# Side-chain swaps in a minibinder against a bacterial HigA antidote protein

The binder covers a surface built from several short helical stretches and neighbouring loops, where nonpolar side chains lie among acidic and small polar ones. This surface belongs to a bacterial HigA family addiction module antidote protein. Nothing here has been assayed: all structures and effects on binding are model predictions.

Target sequence: MERRPVHPGSVFLEDVMKPLNLSVTDAARMLGVSRKTLSEFVNEKASLSPEMALRISKATNTSAESWLNMQLKLTIWNARQHEPDNVIPFPLAV

Starting binder, 72 residues: DEEERRRIEEAERKYKEAKRLLSSYAKKLREFRRSSGGGSEESPRVEETLQQEARKALQYILQLLQEIQEEQ

In silico complex, binder last:
């Protein structure tokens, strides 16, 4: 699409950590990851891994797939900024 | 198109309200736990209710965020 999709790290910061008054240090401890790992995620420096999605899902009782779908949309959007122009379509059956 | 814009604006309003609601339940939980010392006989049902409401608010926030995104 035209707009950059939201990064799941910013959603986690703005819609989970801030409302729950959780610091990066406390949230990282509760997720079982290093402070650096969580900091890079919430500052949009690292993508959401399936492992992190499962940790967030367990900690929040939310769907891991919902979090990964956000990342999927962003990943596809990023790739489309450099869309390949050397691809020949496969012949498709009717 | 005008209707789609109005729907998105309504979803954004609900999203902000849901975030306020989650914050309110989270605050009540912190205050409840602080005042109870973690062991009041009344507290198991009250705390469980507050946790359930916070969880519902979070799930609603994620649903609304999905509706606000203009993809597909």
């Amino acid at each position: 699409m035209e707009r950059r999709p939201v990064h799941p790290g910013s959603v986690f910061l703005e819609d989970v950590m801030k409302p729950l008054n959780l610091s990066v240090t406390d949230a990282a401890r509760m997720l079982g990851v290093s402070r650096k790992t969580l900091s890079e995620f919430v500052n949009e420096k690292a993508s959401l891994s399936p492992e992190m999605a499962l940790r967030i899902s367990k900690a929040t009782n939310t769907s891991a797939e919902s979090w990964l779908n956000m990342q999927l949309k962003l990943t596809i959007w990023n790739a489309r900024q450099h869309e390949p122009d050397n691809v020949i379509p496969f012949p498709l059956a009717v | 198109d005008e209707e789609e814009r109005r729907r998105i604006e309504e979803a954004e309003r609900k999203y902000k309200e849901a975030k306020r609601l989650l914050s309110s339940y989270a605050k009540k939980l912190r205050e409840f736990r602080r005042s109870s010392g973690g062991g009041s006989e009344e507290s198991p049902r009250v705390e469980e209710t507050l946790q359930q409401e916070a969880r519902k608010a979070l799930q609603y926030i994620l649903q609304l965020l999905q509706e606000i995104q203009e993809e597909q």

At the outset, the binder's first helix sets Tyr15 and Lys19 against target Asp15, while its Leu22, Ala26 and Arg30 follow target Pro19, Leu20 and Asn21. From the second helix, binder Leu58, Leu62 and Leu65 together cover target Val11, Val16, Thr60, Thr62 and Trp67. Binder Ile61 rests on target Asp15, and binder Gln59 hydrogen-bonds to the backbone of target Asn61.

Each step makes one or two swaps in the incumbent, the best design so far, and is judged against it. Swaps always refer to binder residues.

## Step 1: Lys19→Phe

The Lys19→Phe variant shows a loss in predicted affinity. In the incumbent, this first-helix lysine lies against target Asp15 and forms a salt bridge with it. The variant yields no reliable pose, so its contacts cannot be read. Phenylalanine offers neither a charge nor a hydrogen-bond donor, and plausibly makes a poor neighbour for the carboxylate. Lys19 stays.

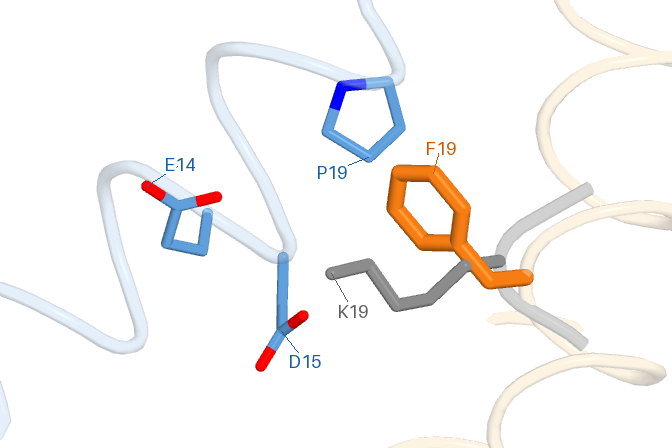
Lys19→Phe near target Glu14, Asp15 and Pro19, with the variant laid onto the earlier pose, the old side chain in gray, the new one in orange and target residues in blue. Each close-up shows one of several predicted models, with close polar atoms joined by dashes; the text counts only contacts that most of the models share.

## Step 2: Arg30→Asn

If Arg30→Asn were made, binding would probably be much the same. Arginine, late in the first helix, rests on target Asn21, whereas the shorter asparagine only grazes target Leu20 and Asn21. Elsewhere, binder Gln69 comes to lie on target Pro5. The arginine's contact seems to contribute little, and the incumbent is unchanged.

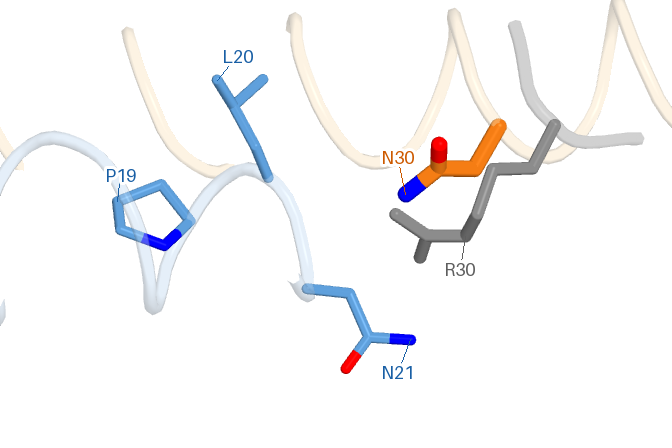
Arg30→Asn beside target Pro19, Leu20 and Asn21.

## Step 3: Gln72→Trp

The interaction made by the Gln72→Trp variant is predicted to match the incumbent's in strength. The binder's last residue has no lasting target contact as glutamine, and as tryptophan it lies against target Arg3. Aromatic rings often pair well with arginine, but a contact at a mobile chain end may be worth little. The swap is not kept.

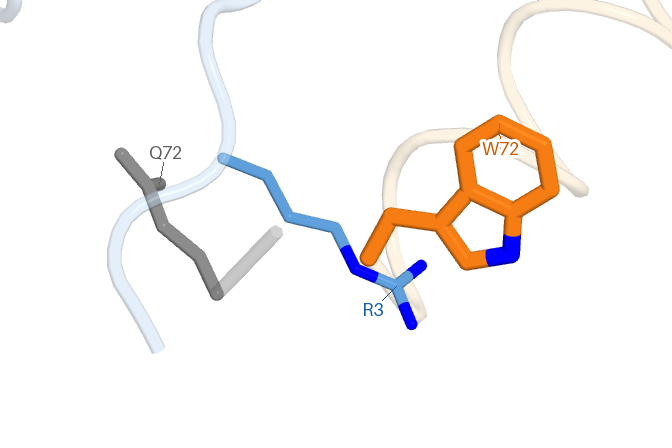
Gln72→Trp beside target Arg3, with the old binder laid onto the new pose.

## Step 4: Glu71→Asp

For Glu71→Asp, the computed verdict is neutral. The swap shortens an acidic side chain in the binder's tail while preserving its charge. Neither residue holds a contact with the target, and Glu71 remains.

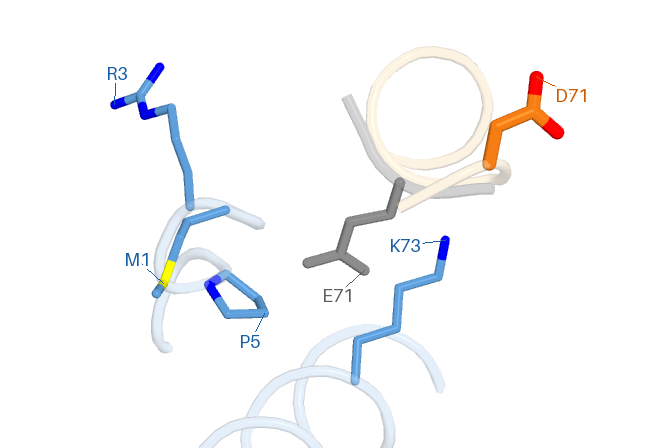
Glu71→Asp with target Met1, Arg3, Pro5 and Lys73.

## Step 5: Lys19→His

Once Lys19→His is introduced, the binder is expected to be neither tighter nor weaker. Histidine gives up the salt bridge to target Asp15 but still lies against that residue, hydrogen-bonding to it and to the backbone of target Glu14. Together with the phenylalanine result, this suggests that the position accepts a ring provided it can donate hydrogen bonds. The incumbent keeps its lysine.

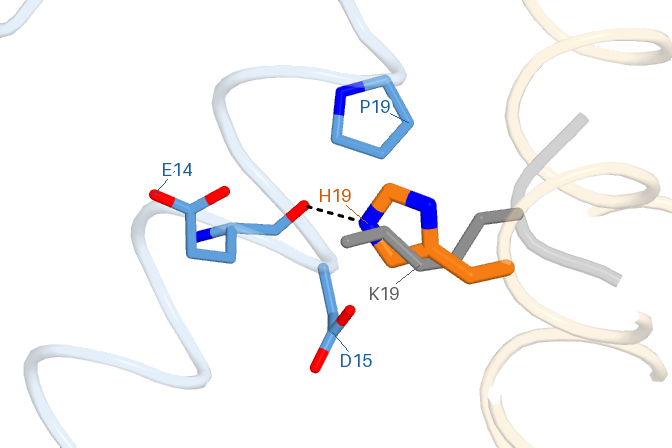
Lys19→His near target Glu14, Asp15 and Pro19.

## Step 6: Ile61→Arg

Probably, Ile61→Arg leaves the binder holding the target far more tightly. Isoleucine in the second helix presents only hydrocarbon to target Asp15. Arginine preserves that packing and adds a salt bridge, a likely source of the gain.

The surrounding contacts also shift. Binder Lys19 gains a hydrogen bond to the backbone of target Glu14, binder Arg30 reaches target Leu20, and binder Leu62 reaches target Ser66. Target Asp15 loses its hydrogen bond from binder Tyr15 and its packing with binder Lys19, and binder Leu22 leaves target Pro19. The variant becomes the incumbent.

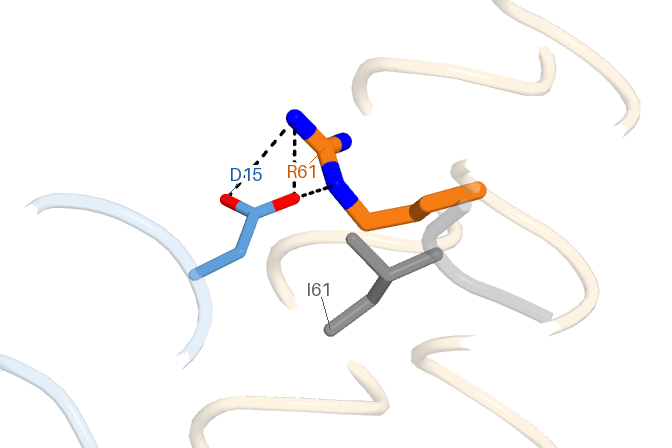
Ile61→Arg beside target Asp15.

## Step 7: Ala54→Val

Ala54→Val brings a large gain in predicted affinity. Neither residue at this second-helix position is in steady contact with the target, and the only new contact is the return of binder Leu22 to target Pro19. The contacts do not explain a gain this large. The bulkier valine might adjust how the binder's helices sit together, but that is conjecture. Val54 is carried forward.

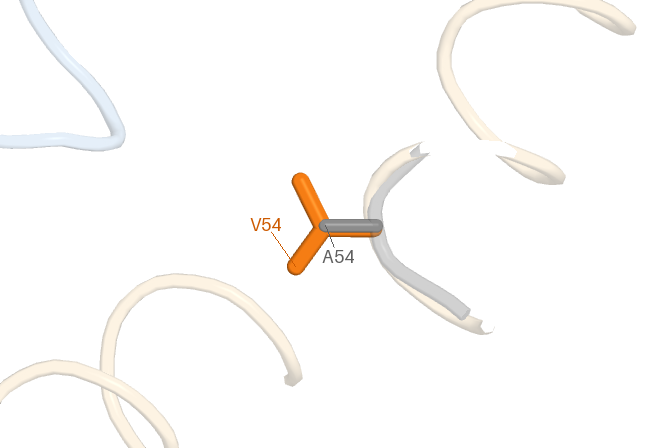
Ala54→Val, with no target residue close enough to be drawn.

## Step 8: Arg55→Phe

With Arg55→Phe, binding would probably be essentially unaffected. Arginine in the second helix rests on target Asn61, while phenylalanine rests on target Thr60 instead, and binder Leu58 picks up target Trp67. One packing contact appears to substitute for another, with no evident need for the positive charge. The swap is set aside.

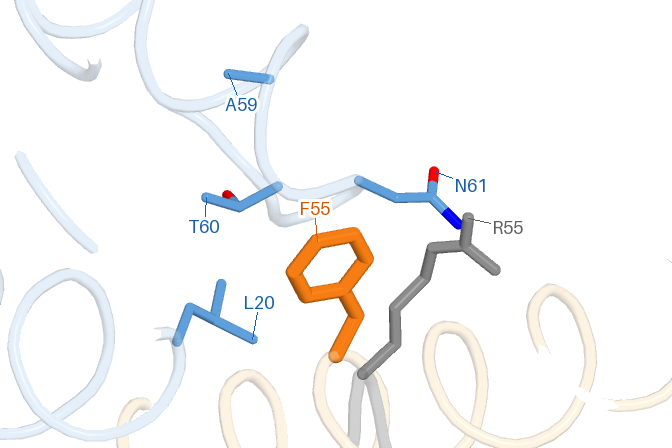
Arg55→Phe among target Leu20, Ala59, Thr60 and Asn61.

## Step 9: Leu22→Phe

The modelled interaction of the Leu22→Phe variant is far weaker than the incumbent's. Leucine in the first helix fits against target Asp15 and Pro19, and with phenylalanine the complex cannot be placed with confidence. Both side chains are hydrophobic, so shape is the likelier problem: a larger, rigid ring may not fit where the helix runs close to the target. Leu22 is retained.

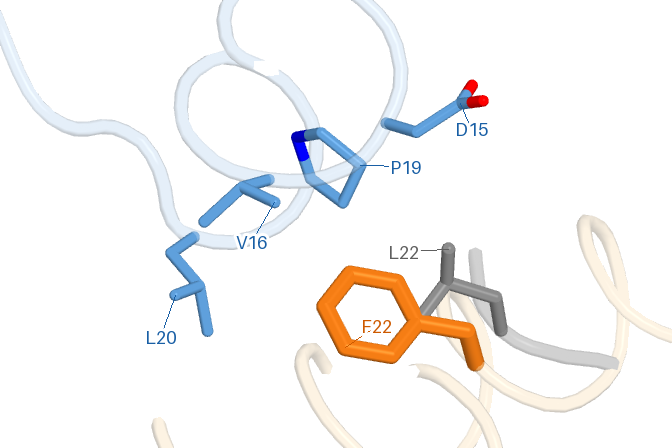
Leu22→Phe near target Asp15, Val16, Pro19 and Leu20.

## Step 10: Leu22→Tyr/Ala26→Trp

The computed verdict on Leu22→Tyr/Ala26→Trp is a large loss. The original residues lie one helical turn apart and both touch target Pro19, with the leucine also meeting target Asp15. Again no dependable pose emerges. Crowding is a reasonable inference and agrees with the phenylalanine result at position 22, though the tryptophan's own effect cannot be separated. Neither swap is kept.

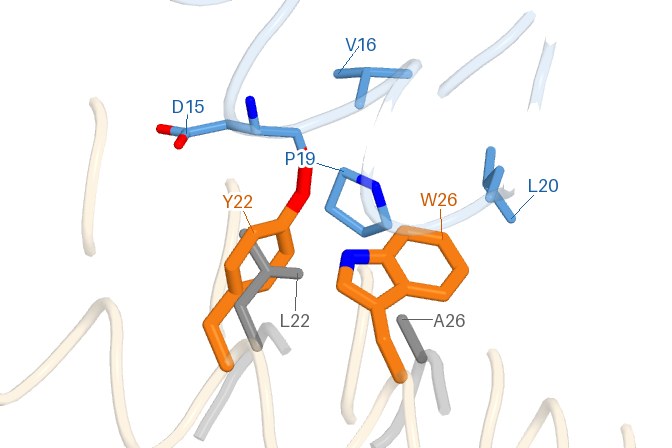
Leu22→Tyr/Ala26→Trp near target Asp15, Val16, Pro19 and Leu20.

## Step 11: Arg30→Asn/Arg55→Ser

With Arg30→Asn/Arg55→Ser in place, the design is predicted to become a tighter binder. Asn30 does what the arginine does in the incumbent, hydrogen-bonding to the backbone of target Pro19 and lying against target Leu20. Ser55 trades the arginine's packing on target Asn61 for a hydrogen bond to the backbone of target Thr60. Nearby, binder Gln59 releases the backbone of target Asn61 and bonds to target Ser66 and the backbone of target Ser63. Binder Leu22 loses touch with target Pro19.

The rearranged hydrogen bonds along the second helix may underlie the gain. However, Ser55 is not tested alone, and the neutral result for Asn30 comes from an earlier design, so neither swap can take the credit. Both enter the incumbent.

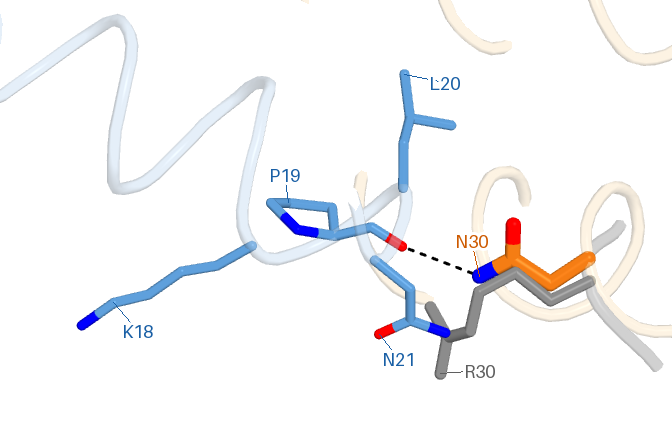
Arg30→Asn beside target Lys18, Pro19, Leu20 and Asn21.

## Step 12: Leu65→Gly/Gln72→Lys

In all likelihood, Leu65→Gly/Gln72→Lys leaves the binder holding the target far less tightly. Leu65, in the second helix, covers target Val6 and Met70. Glycine gives up both contacts and also tends to destabilize helices. At the chain end, a glutamine that just brushes target Met1 becomes a lysine close to the like charge of target Arg3. Binder Gln69 also loses its hydrogen bond to the backbone of target Val6. Lost packing and repulsion could both contribute, and the pair is rejected.

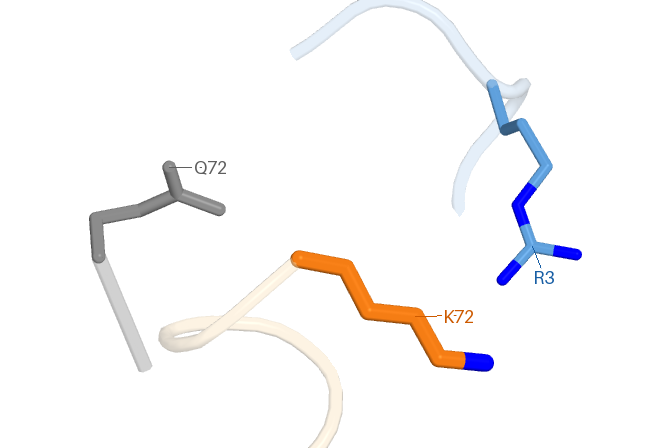
Gln72→Lys beside target Arg3, with the old binder laid onto the new pose.

## Step 13: Arg61→Met

For the Arg61→Met variant, predicted affinity falls sharply. Methionine still lies against target Asp15 but cannot form the salt bridge. Several hydrogen bonds revert to their starting arrangement: binder Tyr15 regains target Asp15, binder Lys19 loses the backbone of target Glu14, and binder Gln59 returns from target Ser63 and Ser66 to the backbone of target Asn61.

Isoleucine and methionine both provide packing here, and both fare far worse than arginine, which points to its charged, hydrogen-bonding tip as the important feature. Arg61 stays.

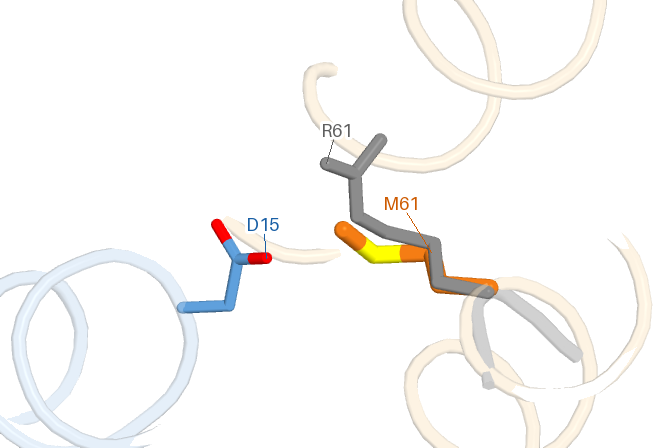
Arg61→Met beside target Asp15.

## Step 14: Leu21→Arg/Ser55→Phe

If Leu21→Arg/Ser55→Phe were adopted, binding would probably stay about level. Position 21, in the first helix, makes no regular target contact with either side chain. Phe55 replaces the serine's hydrogen bond to the backbone of target Thr60 with packing on target Leu20 and Thr60, and binder Leu22 regains target Pro19. The added nonpolar contact may offset the lost bond. The incumbent stands.

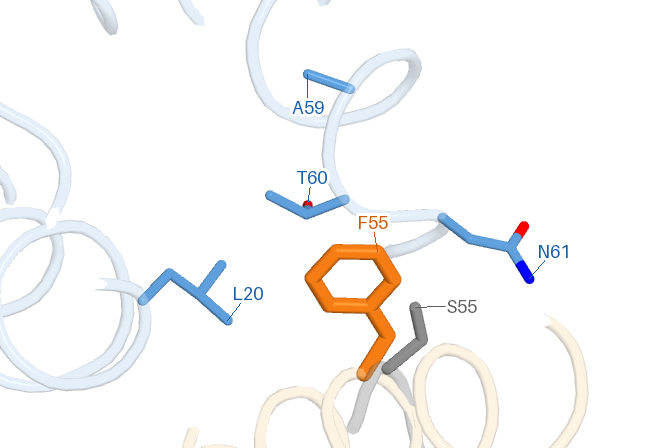
Ser55→Phe among target Leu20, Ala59, Thr60 and Asn61.

## Step 15: Ile68→Leu

The Ile68→Leu variant is expected to keep the strength of the incumbent's interaction. The swap exchanges two hydrophobic isomers near the end of the second helix, and neither engages the target consistently. Ile68 remains.

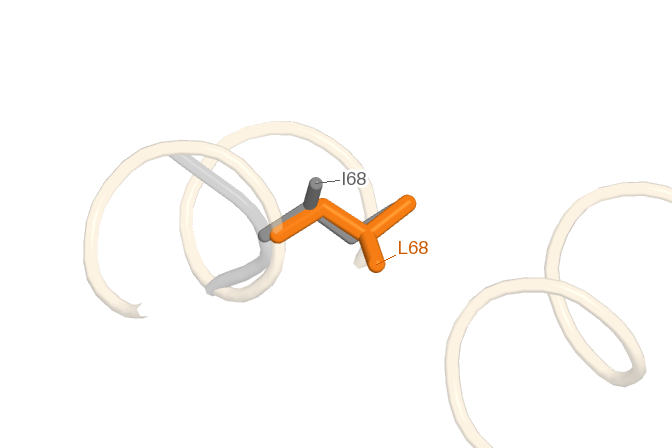
Ile68→Leu, with no target residue near enough to be shown.

## Step 16: Gly38→Ala

Gly38→Ala receives a neutral verdict in the calculation. This residue lies in the loop joining the binder's helices, away from the target, and the added methyl group makes no contact. The glycine is kept.

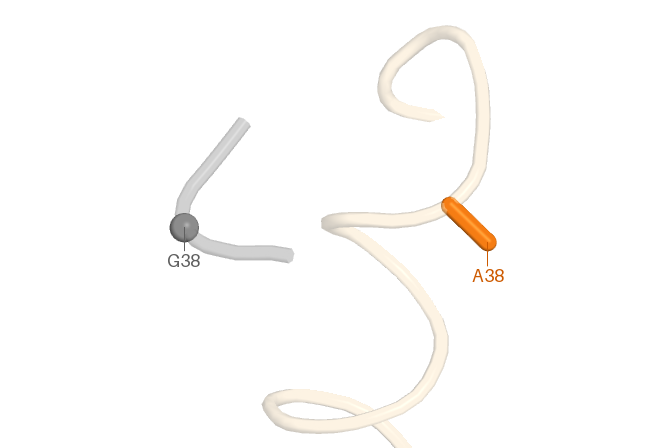
Gly38→Ala, with the old binder laid onto the new pose and no target residue close enough to be drawn.

## Step 17: Lys16→Asp/Ser55→Phe

Once Lys16→Asp/Ser55→Phe is introduced, the binder is predicted to be no tighter and no weaker. The charge reversal in the first helix falls at a position without a stable target contact. Phe55 again exchanges the backbone hydrogen bond to target Thr60 for packing on target Leu20 and Thr60. Binder Leu22 recovers target Pro19, and binder Leu58 adds target Asp15. These extra contacts bring no clear advantage, and the swaps are not carried forward.

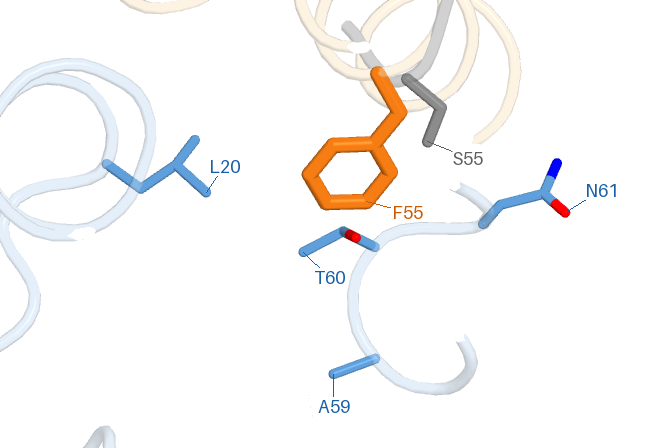
Ser55→Phe with target Leu20, Ala59, Thr60 and Asn61.

## The resulting design

The best design overall is the incumbent from step 11, carrying Arg30→Asn/Ala54→Val/Arg55→Ser/Ile61→Arg. It is predicted to bind far better than the starting design, and its interface is modelled with confidence.

Final binder: DEEERRRIEEAERKYKEAKRLLSSYAKKLNEFRRSSGGGSEESPRVEETLQQEVSKALQYRLQLLQEIQEEQ

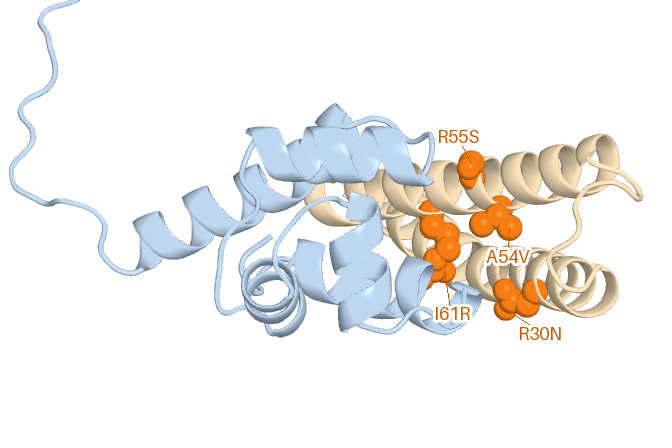
The whole final complex, with the target in pale blue, the binder in pale orange and the side chains that differ from the start as orange spheres.

## What this target wants from a binder

The predictions favor positive, hydrogen-bonding side chains around target Asp15. Arginine at binder position 61 is the best-supported requirement, and lysine at binder position 19 supplies a second salt bridge, although histidine does about as well there. Purely nonpolar residues fare worse at both positions.

The modelled hydrophobic contact rests largely on three binder leucines: Leu58 on target Val16, Thr60 and Thr62; Leu62 on target Thr62, Ser66 and Trp67; and Leu65 on target Val6 and Met70. Of these, only Leu65 is varied, and only in a paired swap. Along the first helix, the predictions favor keeping the compact binder residues Leu22 and Ala26, beside target Asp15 and Pro19. They also favor valine over alanine at binder position 54, for reasons the contacts do not reveal.

Neutral polar side chains complete the modelled interface. Binder Asn30, Ser55, Gln59 and Gln69 hydrogen-bond to the target backbone at Pro19, Thr60, Ser63 and Val6 respectively, though positions 30 and 55 tolerate quite different residues. The swaps tried at binder positions 16, 21, 38, 68 and 71 make little predicted difference.

The predictions argue against a nonpolar residue at binder position 19 or 61, an aromatic ring at binder position 22, and the combination of glycine at binder position 65 with a terminal lysine near target Arg3.